The target is the reductase C-terminal domain-containing protein of Caballeronia arvi.

Target sequence: MAGIPRAGDAVFARTSPEDSGATVLHVRGDLLVGVETINRPRNFLLARTAINRGQRLDVDLFGQGAQPLNAALL

Starting nanobody, numbered sequentially along the chain: QVQLVESGGGSVQAGGSLRLSCAASGSTDSIYLVGWFRQAPGKEREGVAALNPVDGNRYYADSVKGRFTVSLDNAKNTVYLQMNSLKPEDTALYYCAAIDRPSSGRRRQFYTMYWGQGTQVTVSA

Predicted complex (target, then binder):
């Protein structure tokens, strides 16, 4: 886990059973505030960096489909 | 709302086994993903294993694959983590976590995540 999510933050989850992968994102408004992963080290590093830099997530783009995390970071 | 209570932690020698339990109560019918995370001293919390109760798919960190098994007893609303061939590196505070399914009627997928209080596992050489 990276970041400090709070009660009431929106949570988005993606899983990939084929390779035991999971990514959970926490957002407050459009600000990325937390991440948890299983077997997704690239997503963890991208999200941790984004949280530390105060980056925002395009929640509509990310929530609409299977867009990769790097494509939804602003 | 969901409450999660872990049990089964303790001290064991390397090569030993432990079984962790996570009893879930409340509105558990909509759980999308339930699993285990761990945090060793000075490290970030990492994902260990998870299970989707609807499709039965299981997810394991590569570091525990073949040694740990996640399972669910639906009648008891209890998730288990069977830990075999334990190593000192498995020493950590183990947390149960659950993700409730998205709220209906929203353009965005909105999940709620719940955490237990943690149970300590200590593996001595």
């Amino acid at each position: 886990m990276a970041g400090i999510p709070r009660a009431g933050d929106a949570v988005f989850a993606r899983t990939s059973p084929e390779d035991s992968g999971a990514t959970v994102l926490h957002v407050r408004g459009d600000l990325l505030v937390g991440v948890e992963t299983i077997n997704r080290p690239r997503n963890f590093l991208l999200a941790r960096t984004a949280i530390n830099r105060g980056q925002r997530l395009d929640v509509d783009l990310f929530g609409q489909g299977a867009q990769p995390l790097n494509a939804a970071l602003l | 709302q969901v409450q999660l209570v872990e049990s089964g932690g303790g001290s064991v020698q390397a090569g030993g086994s432990l079984r962790l339990s996570c009893a879930a109560s409340g509105s558990t019918d909509s759980i999308y993903l339930v699993g285990w995370f761990r945090q060793a001293p000075g490290k970030e919390r990492e994902g260990v294993a998870a299970l989707n109760p609807v499709d039965g798919n299981r997810y394991y960190a590569d570091s525990v694959k073949g040694r740990f098994t996640v399972s669910l007893d639906n009648a008891k609303n209890t998730v288990y983590l069977q830990m075999n061939s334990l190593k000192p590196e498995d020493t950590a505070l183990y947390y149960c976590a659950a993700i409730d399914r998205p709220s209906s009627g929203r353009r965005r997928q909105f999940y709620t995540m719940y955490w237990g209080q943690g149970t300590q596992v200590t593996v001595s050489a």

Every structure and binding outcome described here is a computed prediction, with no experiment behind it.

## Variant 1: D100V and F110P

Both edits lie in the binder's CDR3, where D100 has no steady contact with the target and F110 only grazes target G8 and D9. Assuming the binder acquires both, the complex is predicted to be more stable.

V100 remains out of contact, while P110 rests against A10 and F12 on a target strand. Proline offers a compact nonpolar ring and restricts the backbone, which may help seat the loop, although its contribution cannot be separated from that of D100V. This variant becomes the incumbent, the best design so far, on which further edits are made.

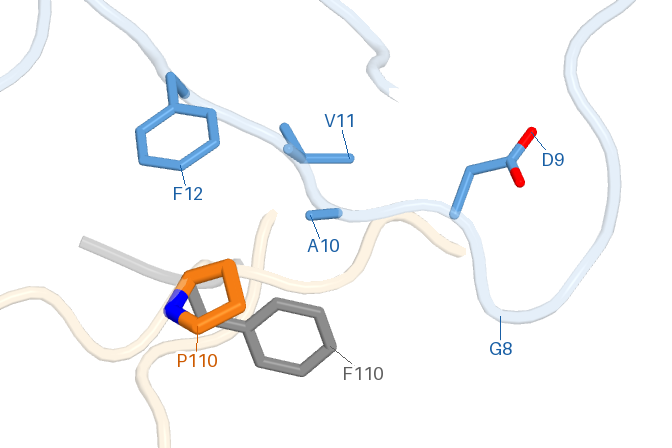
F110P beside target G8, D9, A10, V11 and F12, with the old side chain in gray, the new one in orange and target residues in blue. Here and below, any dashes link polar atoms that lie close in one sampled model; the text counts only contacts that most of the models share.

## Variant 2: R58E

This edit reverses the charge of a CDR2 residue that just brushes target S20. The short version of the prediction: likely no change in binding.

E58 brushes S20 as lightly as arginine does. With no charged partner evident for either side chain, the sign of the charge seems to matter little. The incumbent keeps R58.

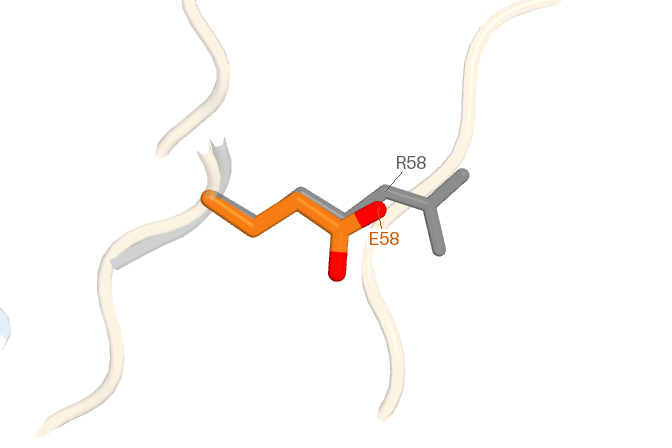
R58E, with no target residue close enough to be drawn.

## Variant 3: N57D and Y59D

In CDR2, N57 lies against target P17, and the ring of Y59 spreads across target T15, P17, S20 and I38. What is modeled here is aspartate at both positions, and it appears to impair binding severely.

The variant cannot be placed on the target with confidence, so its contacts are unknown. Plausibly, two short, strongly hydrated carboxylates are poor replacements on a surface that had been covered by an aromatic ring and a neutral amide. The loss cannot be assigned to either edit, and neither is kept.

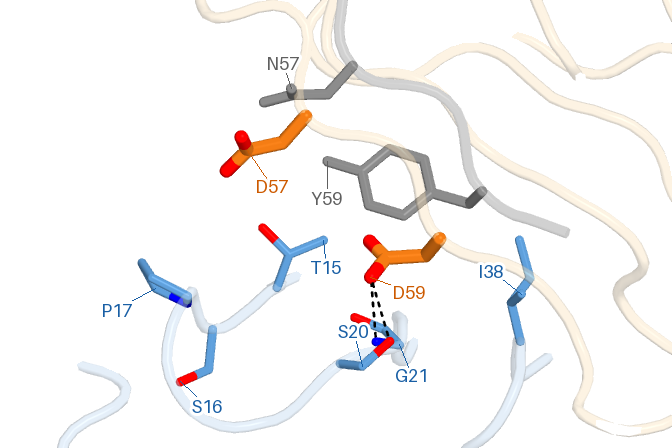
Y59D and N57D, with target T15, S16, P17, S20, G21 and I38.

## Variant 4: R108G

R108 of CDR3 makes only glancing contact with target D60. The model suggests that removing its side chain leaves affinity about where it was.

G108 has no lasting contact with the target. An arginine near an aspartate can look like a useful charge pair, but this one apparently contributes little. The incumbent stands.

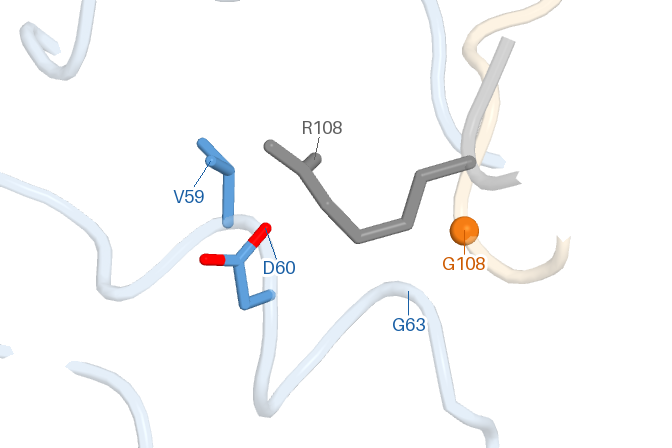
R108G, with target V59, D60 and G63.

## Variant 5: Y59F and Y111F

Each edit removes a tyrosine hydroxyl. Binder Y59 covers target T15, P17, S20 and I38, while Y111 in CDR3 leans on target V11 and shares a backbone-to-backbone hydrogen bond with it. Given both edits, the variant is expected to roughly equal the incumbent in binding.

F59 retains T15, P17 and S20 but loses I38. F111 preserves the hold on V11 and also reaches target A13. The rings still pack and the main-chain bond needs no hydroxyl, which probably explains the tolerance. Both tyrosines stay.

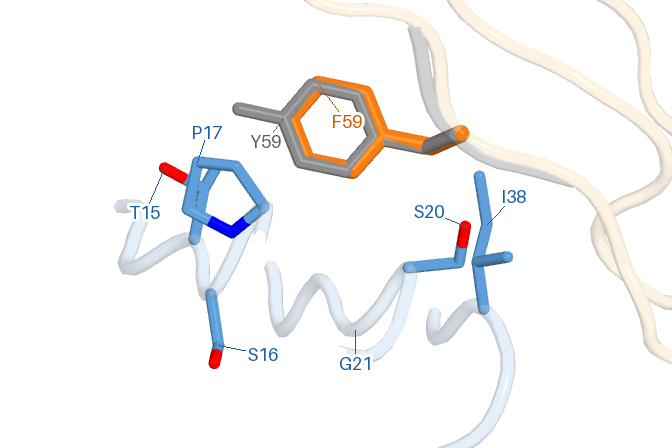
Y59F, with target T15, S16, P17, S20, G21 and I38.

## Variant 6: N57M and M113K

Binder N57 touches target P17, and M113 in CDR3 sits against the target strand residues H26 and E36. Assuming the binder acquires both edits, the complex is predicted to be far less stable.

No reliable binding arrangement emerges. Lysine might seem a natural partner for E36, but a charge in a packed site must repay the cost of shedding water. Methionine at 57 could also be too long for its place. Either or both may be responsible, and both are discarded.

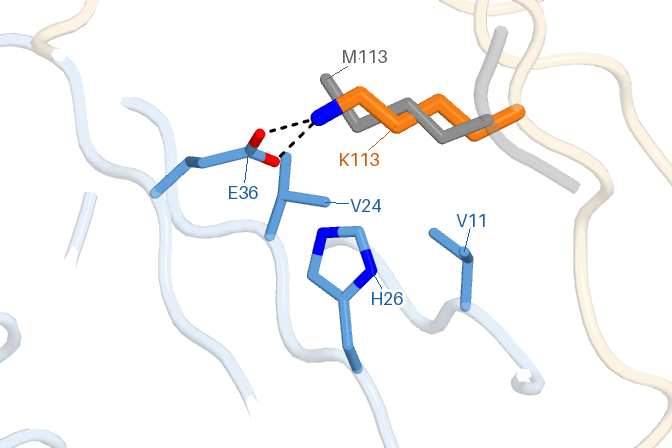
M113K, with target V11, V24, H26 and E36.

## Variant 7: I99A

I99 in CDR3 nestles against V11 and V24, both on target strands. The short version for trimming it to alanine: predicted binding is likely unchanged.

A99 no longer makes steady contact, and binder M113 loses its packing against target E36. That these losses cost so little suggests that the full bulk of isoleucine is dispensable. The incumbent retains I99.

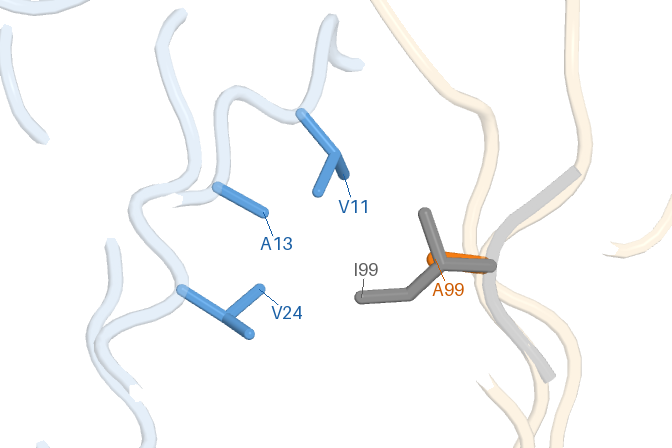
I99A, with target V11, A13 and V24.

## Variant 8: R108V

This edit puts a small, branched hydrocarbon in place of the CDR3 arginine that skims target D60. In the model, it appears to enhance binding.

V108 has no steady target contact, so the contacts do not explain the gain. Nor is losing the charge a sufficient reason, since glycine does that without benefit. Valine's narrower range of backbone conformations may favor a suitable loop shape. R108V joins D100V and F110P in the incumbent.

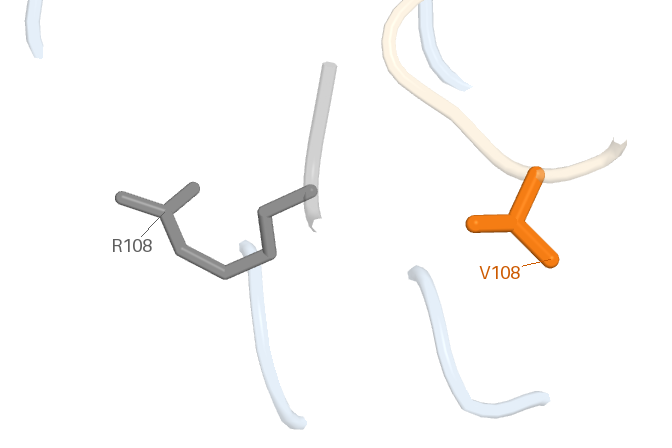
R108V, with the old binder laid onto the new pose and no target residue close enough to be drawn.

## Variant 9: Y32V

Y32 in CDR1 lies at the fringe of the interface, lightly touching target A13 and T15. The model suggests that Y32V leaves affinity much as before.

The shorter valine makes no persistent contact with the target. The tyrosine's light touch is presumably worth little, and the edit is not adopted.

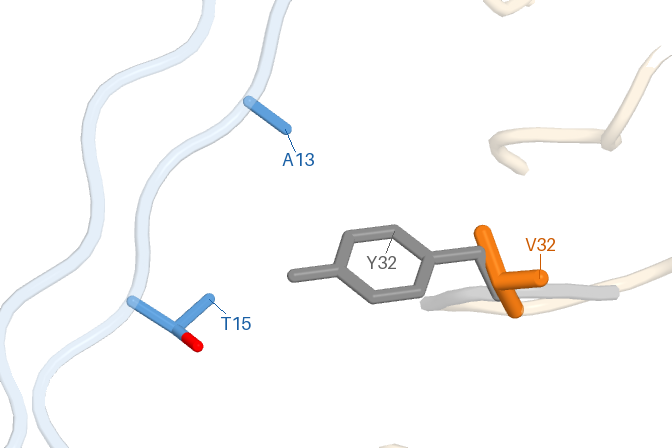
Y32V, with target A13 and T15.

## Variant 10: N57S

Serine replaces the CDR2 asparagine that rests on P17 in a target loop. Given N57S, the variant is expected to bind about as well as the incumbent.

S57 still meets P17, although binder L33 loses its contact with target T15. A small, neutral side chain seems sufficient here, with no particular need for the amide. N57 remains.

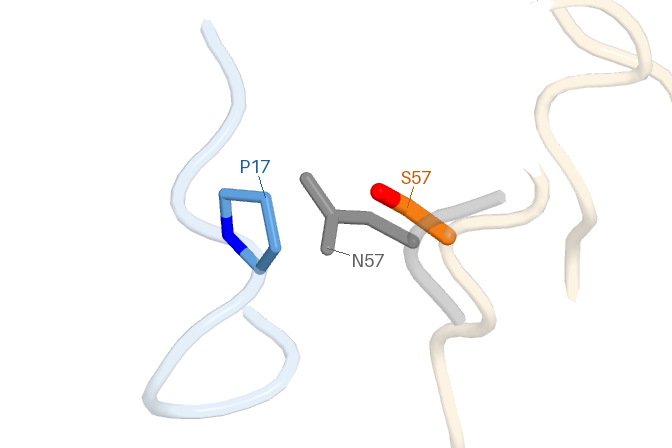
N57S, with target P17.

## Variant 11: Y111F

In the current incumbent, Y111 packs against target V11 and A13 and is hydrogen-bonded to V11 through the two backbones. Assuming the binder acquires Y111F alone, the complex is predicted to be about as stable as before.

F111 reproduces all of these interactions, while binder L33 slips from target T15. As variant 5 suggests, the ring and main chain appear to do the work without help from the hydroxyl. The incumbent is unchanged.

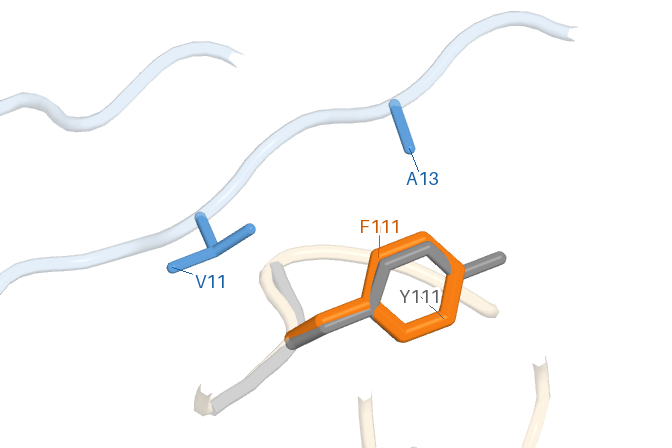
Y111F, with target V11 and A13.

## Variant 12: A50S and Y59H

A50 in CDR2 only just reaches target I38. Binder Y59 packs against I38 too, along with target T15, P17 and S20, and in this incumbent it also hydrogen-bonds to T15. The short version for the pair of edits: likely much worse binding in the model.

There is no dependable bound structure to inspect. Both edits add polarity near the hydrocarbon side chain of I38, and histidine covers less surface than tyrosine. That is a plausible cause, though the share of each edit is unknown. Neither is carried forward.

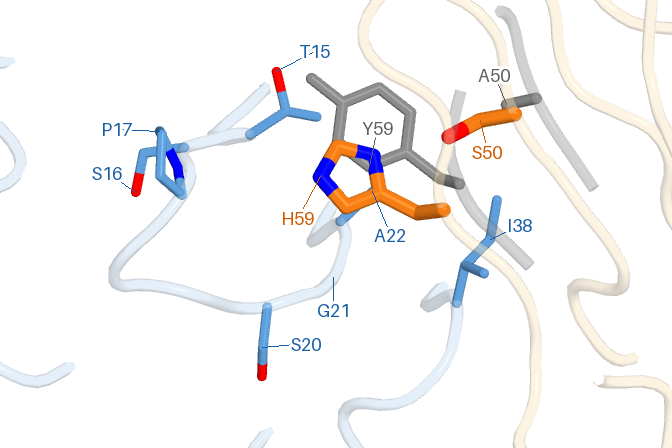
Y59H and A50S, with target T15, S16, P17, S20, G21, A22 and I38.

## Variant 13: P110Y

P110 is the CDR3 residue lying against target A10 and F12. What is modeled in this case is a return to an aromatic side chain, and it appears to impair binding.

Y110 touches the same target residues, so the identity of the partners does not account for the decline. Proline's compact shape or its restraint on the backbone may be the advantage, especially as the next residue, Y111, bonds to the target through its main chain. P110 is retained.

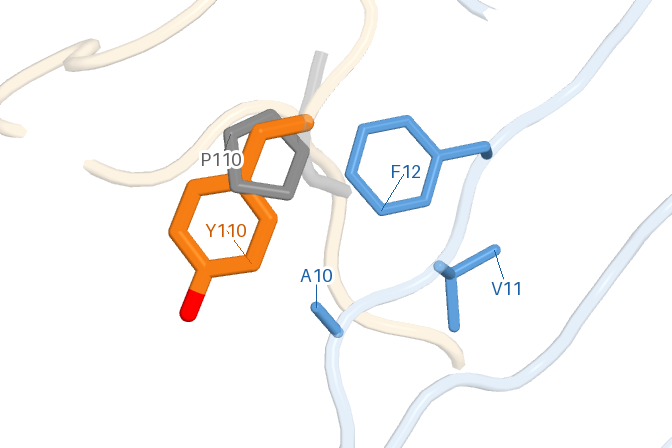
P110Y, with target A10, V11 and F12.

## Variant 14: Y59N

This edit exchanges the CDR2 tyrosine, with its hydrogen bond to target T15 and its packing across T15, P17, S20 and I38, for a short amide. The model suggests that Y59N leaves affinity lower than before.

N59 reaches only S20 and I38, giving up both T15 and P17. Since phenylalanine is tolerated in variant 5, lost nonpolar coverage is a likelier cause than the missing hydroxyl. The incumbent keeps Y59.

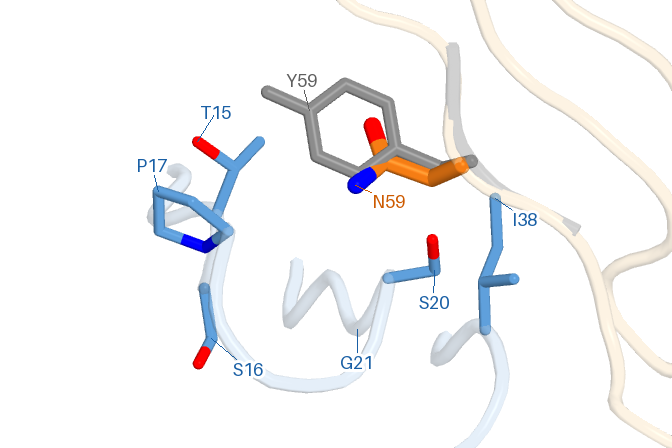
Y59N, with target T15, S16, P17, S20, G21 and I38.

## Variant 15: A50L

Leucine lengthens the CDR2 side chain that, as alanine, scarcely contacts target I38. Given A50L, the variant is expected to surpass the incumbent in binding.

L50 packs against I38, probably filling space that a methyl group leaves open and burying more nonpolar surface. Other contacts shift too. Binder R45 gains a salt bridge to target E36 and binder Y59 gains packing against target S16, while binder M113 and W115 lose their packing against target E36 and M1, respectively. The benefit may therefore include a resettling of the wider interface. A50L enters the incumbent.

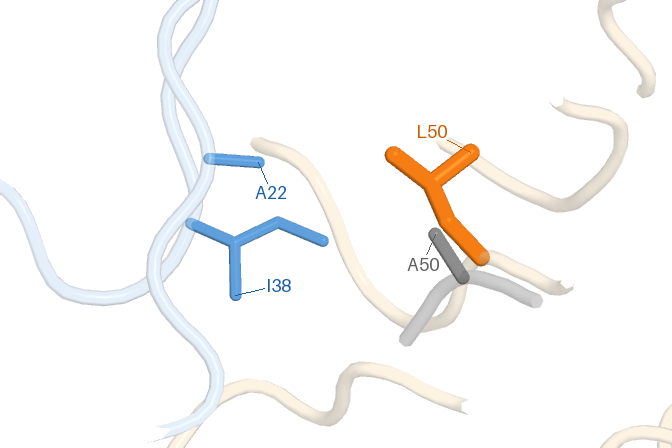
A50L, with target A22 and I38.

## Variant 16: P110V and Y111N

These CDR3 neighbors lie along a target strand: P110 against A10 and F12, and Y111 against V11 and A13, with its backbone bond to V11. Assuming the binder acquires both edits, the complex is predicted to be less stable.

V110 holds F12 but loses A10. N111 loses A13, keeps the packing and main-chain bond with V11, and adds a hydrogen bond to the V11 backbone. Binder I99 and M113 also come into contact with V11. These additions apparently cannot make up for removing the proline and the aromatic ring, though the two effects cannot be separated. Both edits are dropped.

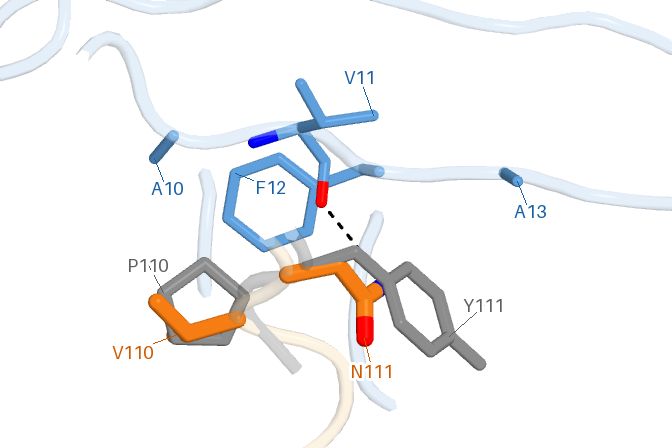
Y111N and P110V, with target A10, V11, F12 and A13.

## Variant 17: I99N

A polar amide replaces the CDR3 isoleucine that now rests on target V24. The short version of the prediction for I99N: likely far worse binding.

The model finds no convincing way to seat this variant. Alanine is tolerated here, albeit in an earlier incumbent, so lost bulk is an unlikely explanation by itself. More probably, the amide is costly to bury beside valine without hydrogen-bond partners, or it disturbs the loop. I99 stays.

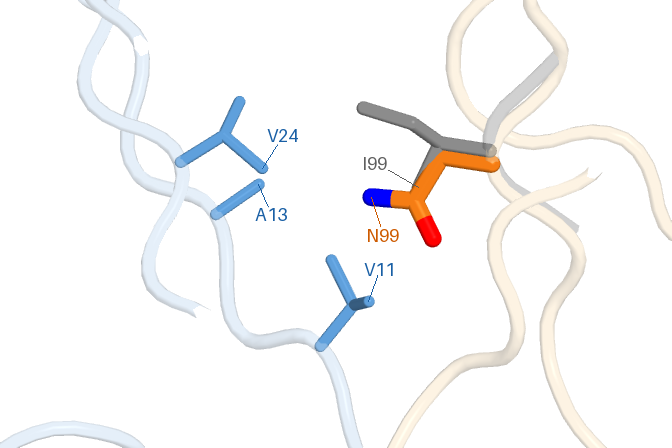
I99N, with target V11, A13 and V24.

## Variant 18: Y59L

Binder Y59 now spans target T15, S16, P17 and S20 and hydrogen-bonds to T15. What is modeled here is an aliphatic replacement, and it appears to leave binding essentially unaffected.

L59 still covers T15, P17 and S20. The hydrogen bond and the S16 contact disappear, as does the contact of binder N57 with P17. Set beside asparagine, which is similar in size, leucine suggests that nonpolar bulk matters more here than aromaticity. The incumbent keeps its tyrosine.

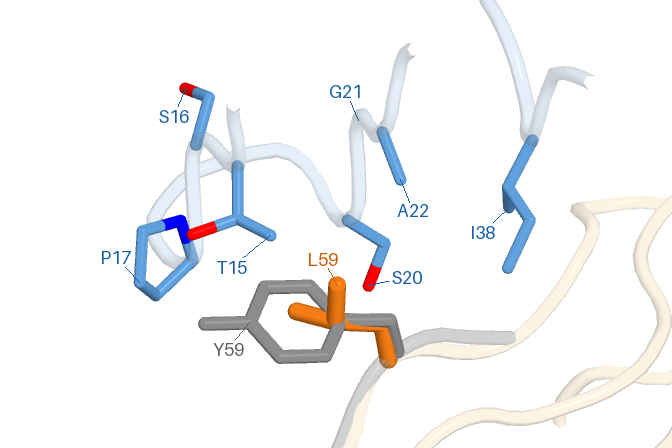
Y59L, with target T15, S16, P17, S20, G21, A22 and I38.

## Variant 19: Y32F and N57W

Y32 in CDR1 grazes target A13 and T15, and N57 in CDR2 abuts target P17. The model suggests that the two edits together leave affinity far lower than before.

F32 packs against T15, W57 against P17, and binder V108 newly meets target G63. However, binder Y59 loses S16 and P17, and binder Y60 loses its backbone hydrogen bond to target S20. The bulky tryptophan may push its neighbors away from the target, although neither edit is tested alone. The incumbent stands.

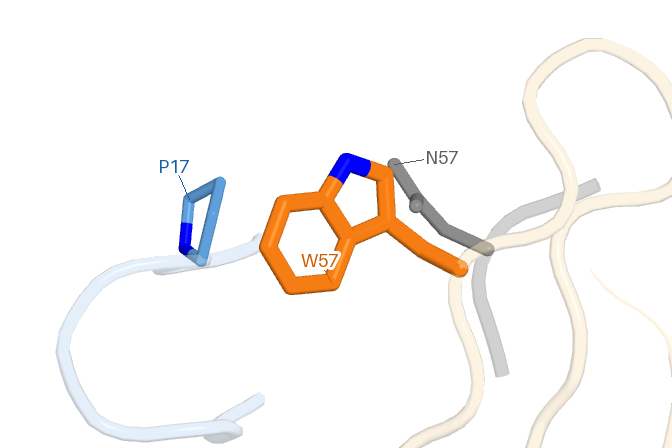
N57W, with target P17.

## The resulting design

The best design overall is variant 15, which carries A50L, D100V, R108V and F110P. It is predicted to bind far better than the starting nanobody, with moderate confidence in the modeled interface.

Final sequence: QVQLVESGGGSVQAGGSLRLSCAASGSTDSIYLVGWFRQAPGKEREGVALLNPVDGNRYYADSVKGRFTVSLDNAKNTVYLQMNSLKPEDTALYYCAAIVRPSSGRRVQPYTMYWGQGTQVTVSA

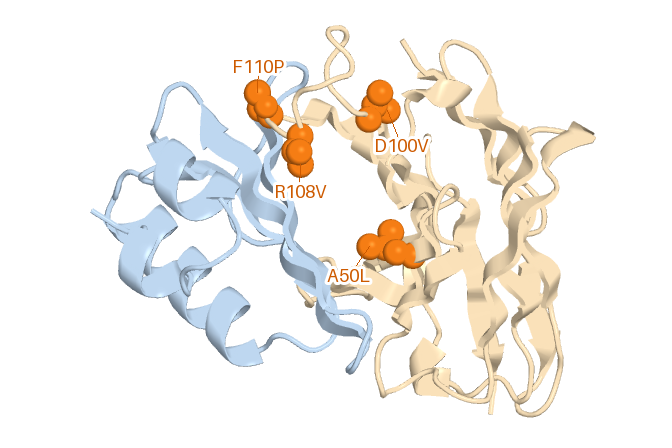
The whole final complex, with the target in pale blue, the binder in pale orange and the side chains that differ from the start as orange spheres.

## What this target wants from a binder

The predictions favor nonpolar side chains of suitable size in two regions. In CDR2, leucine at 50 suits target I38, and position 59 needs enough hydrophobic bulk to cover target T15, P17 and S20, which tyrosine, phenylalanine or leucine can supply. In CDR3, they favor proline at 110 against target A10 and F12, and an aromatic ring at 111 over target V11 and A13, with the backbone bonded to V11. Position 99, near target V24, is best kept nonpolar but can be small. Valine is favored at 108 despite lacking steady contact, whereas V100 is never assessed separately.

The binder's framework supplies much of the polar recognition. E44 forms a salt bridge with target R48 and packs against F44, while R45 pairs with target E36 and bonds to the backbone of M1. Binder G47, Y60 and D62 make hydrogen bonds to target T37, S20 and N39, and binder F37 and W115 lie against E36. None of these is edited, so their individual importance is untested.

The predictions argue against asparagine at 59 or 99 and tyrosine at 110. They also disfavor the combinations that bring added polarity or charge to 50, 59, 111 or 113, or aspartate, methionine or tryptophan to 57, although those edits are not isolated. Small, neutral asparagine or serine is the safer choice at 57, while the peripheral edits Y32V and R58E make little predicted difference.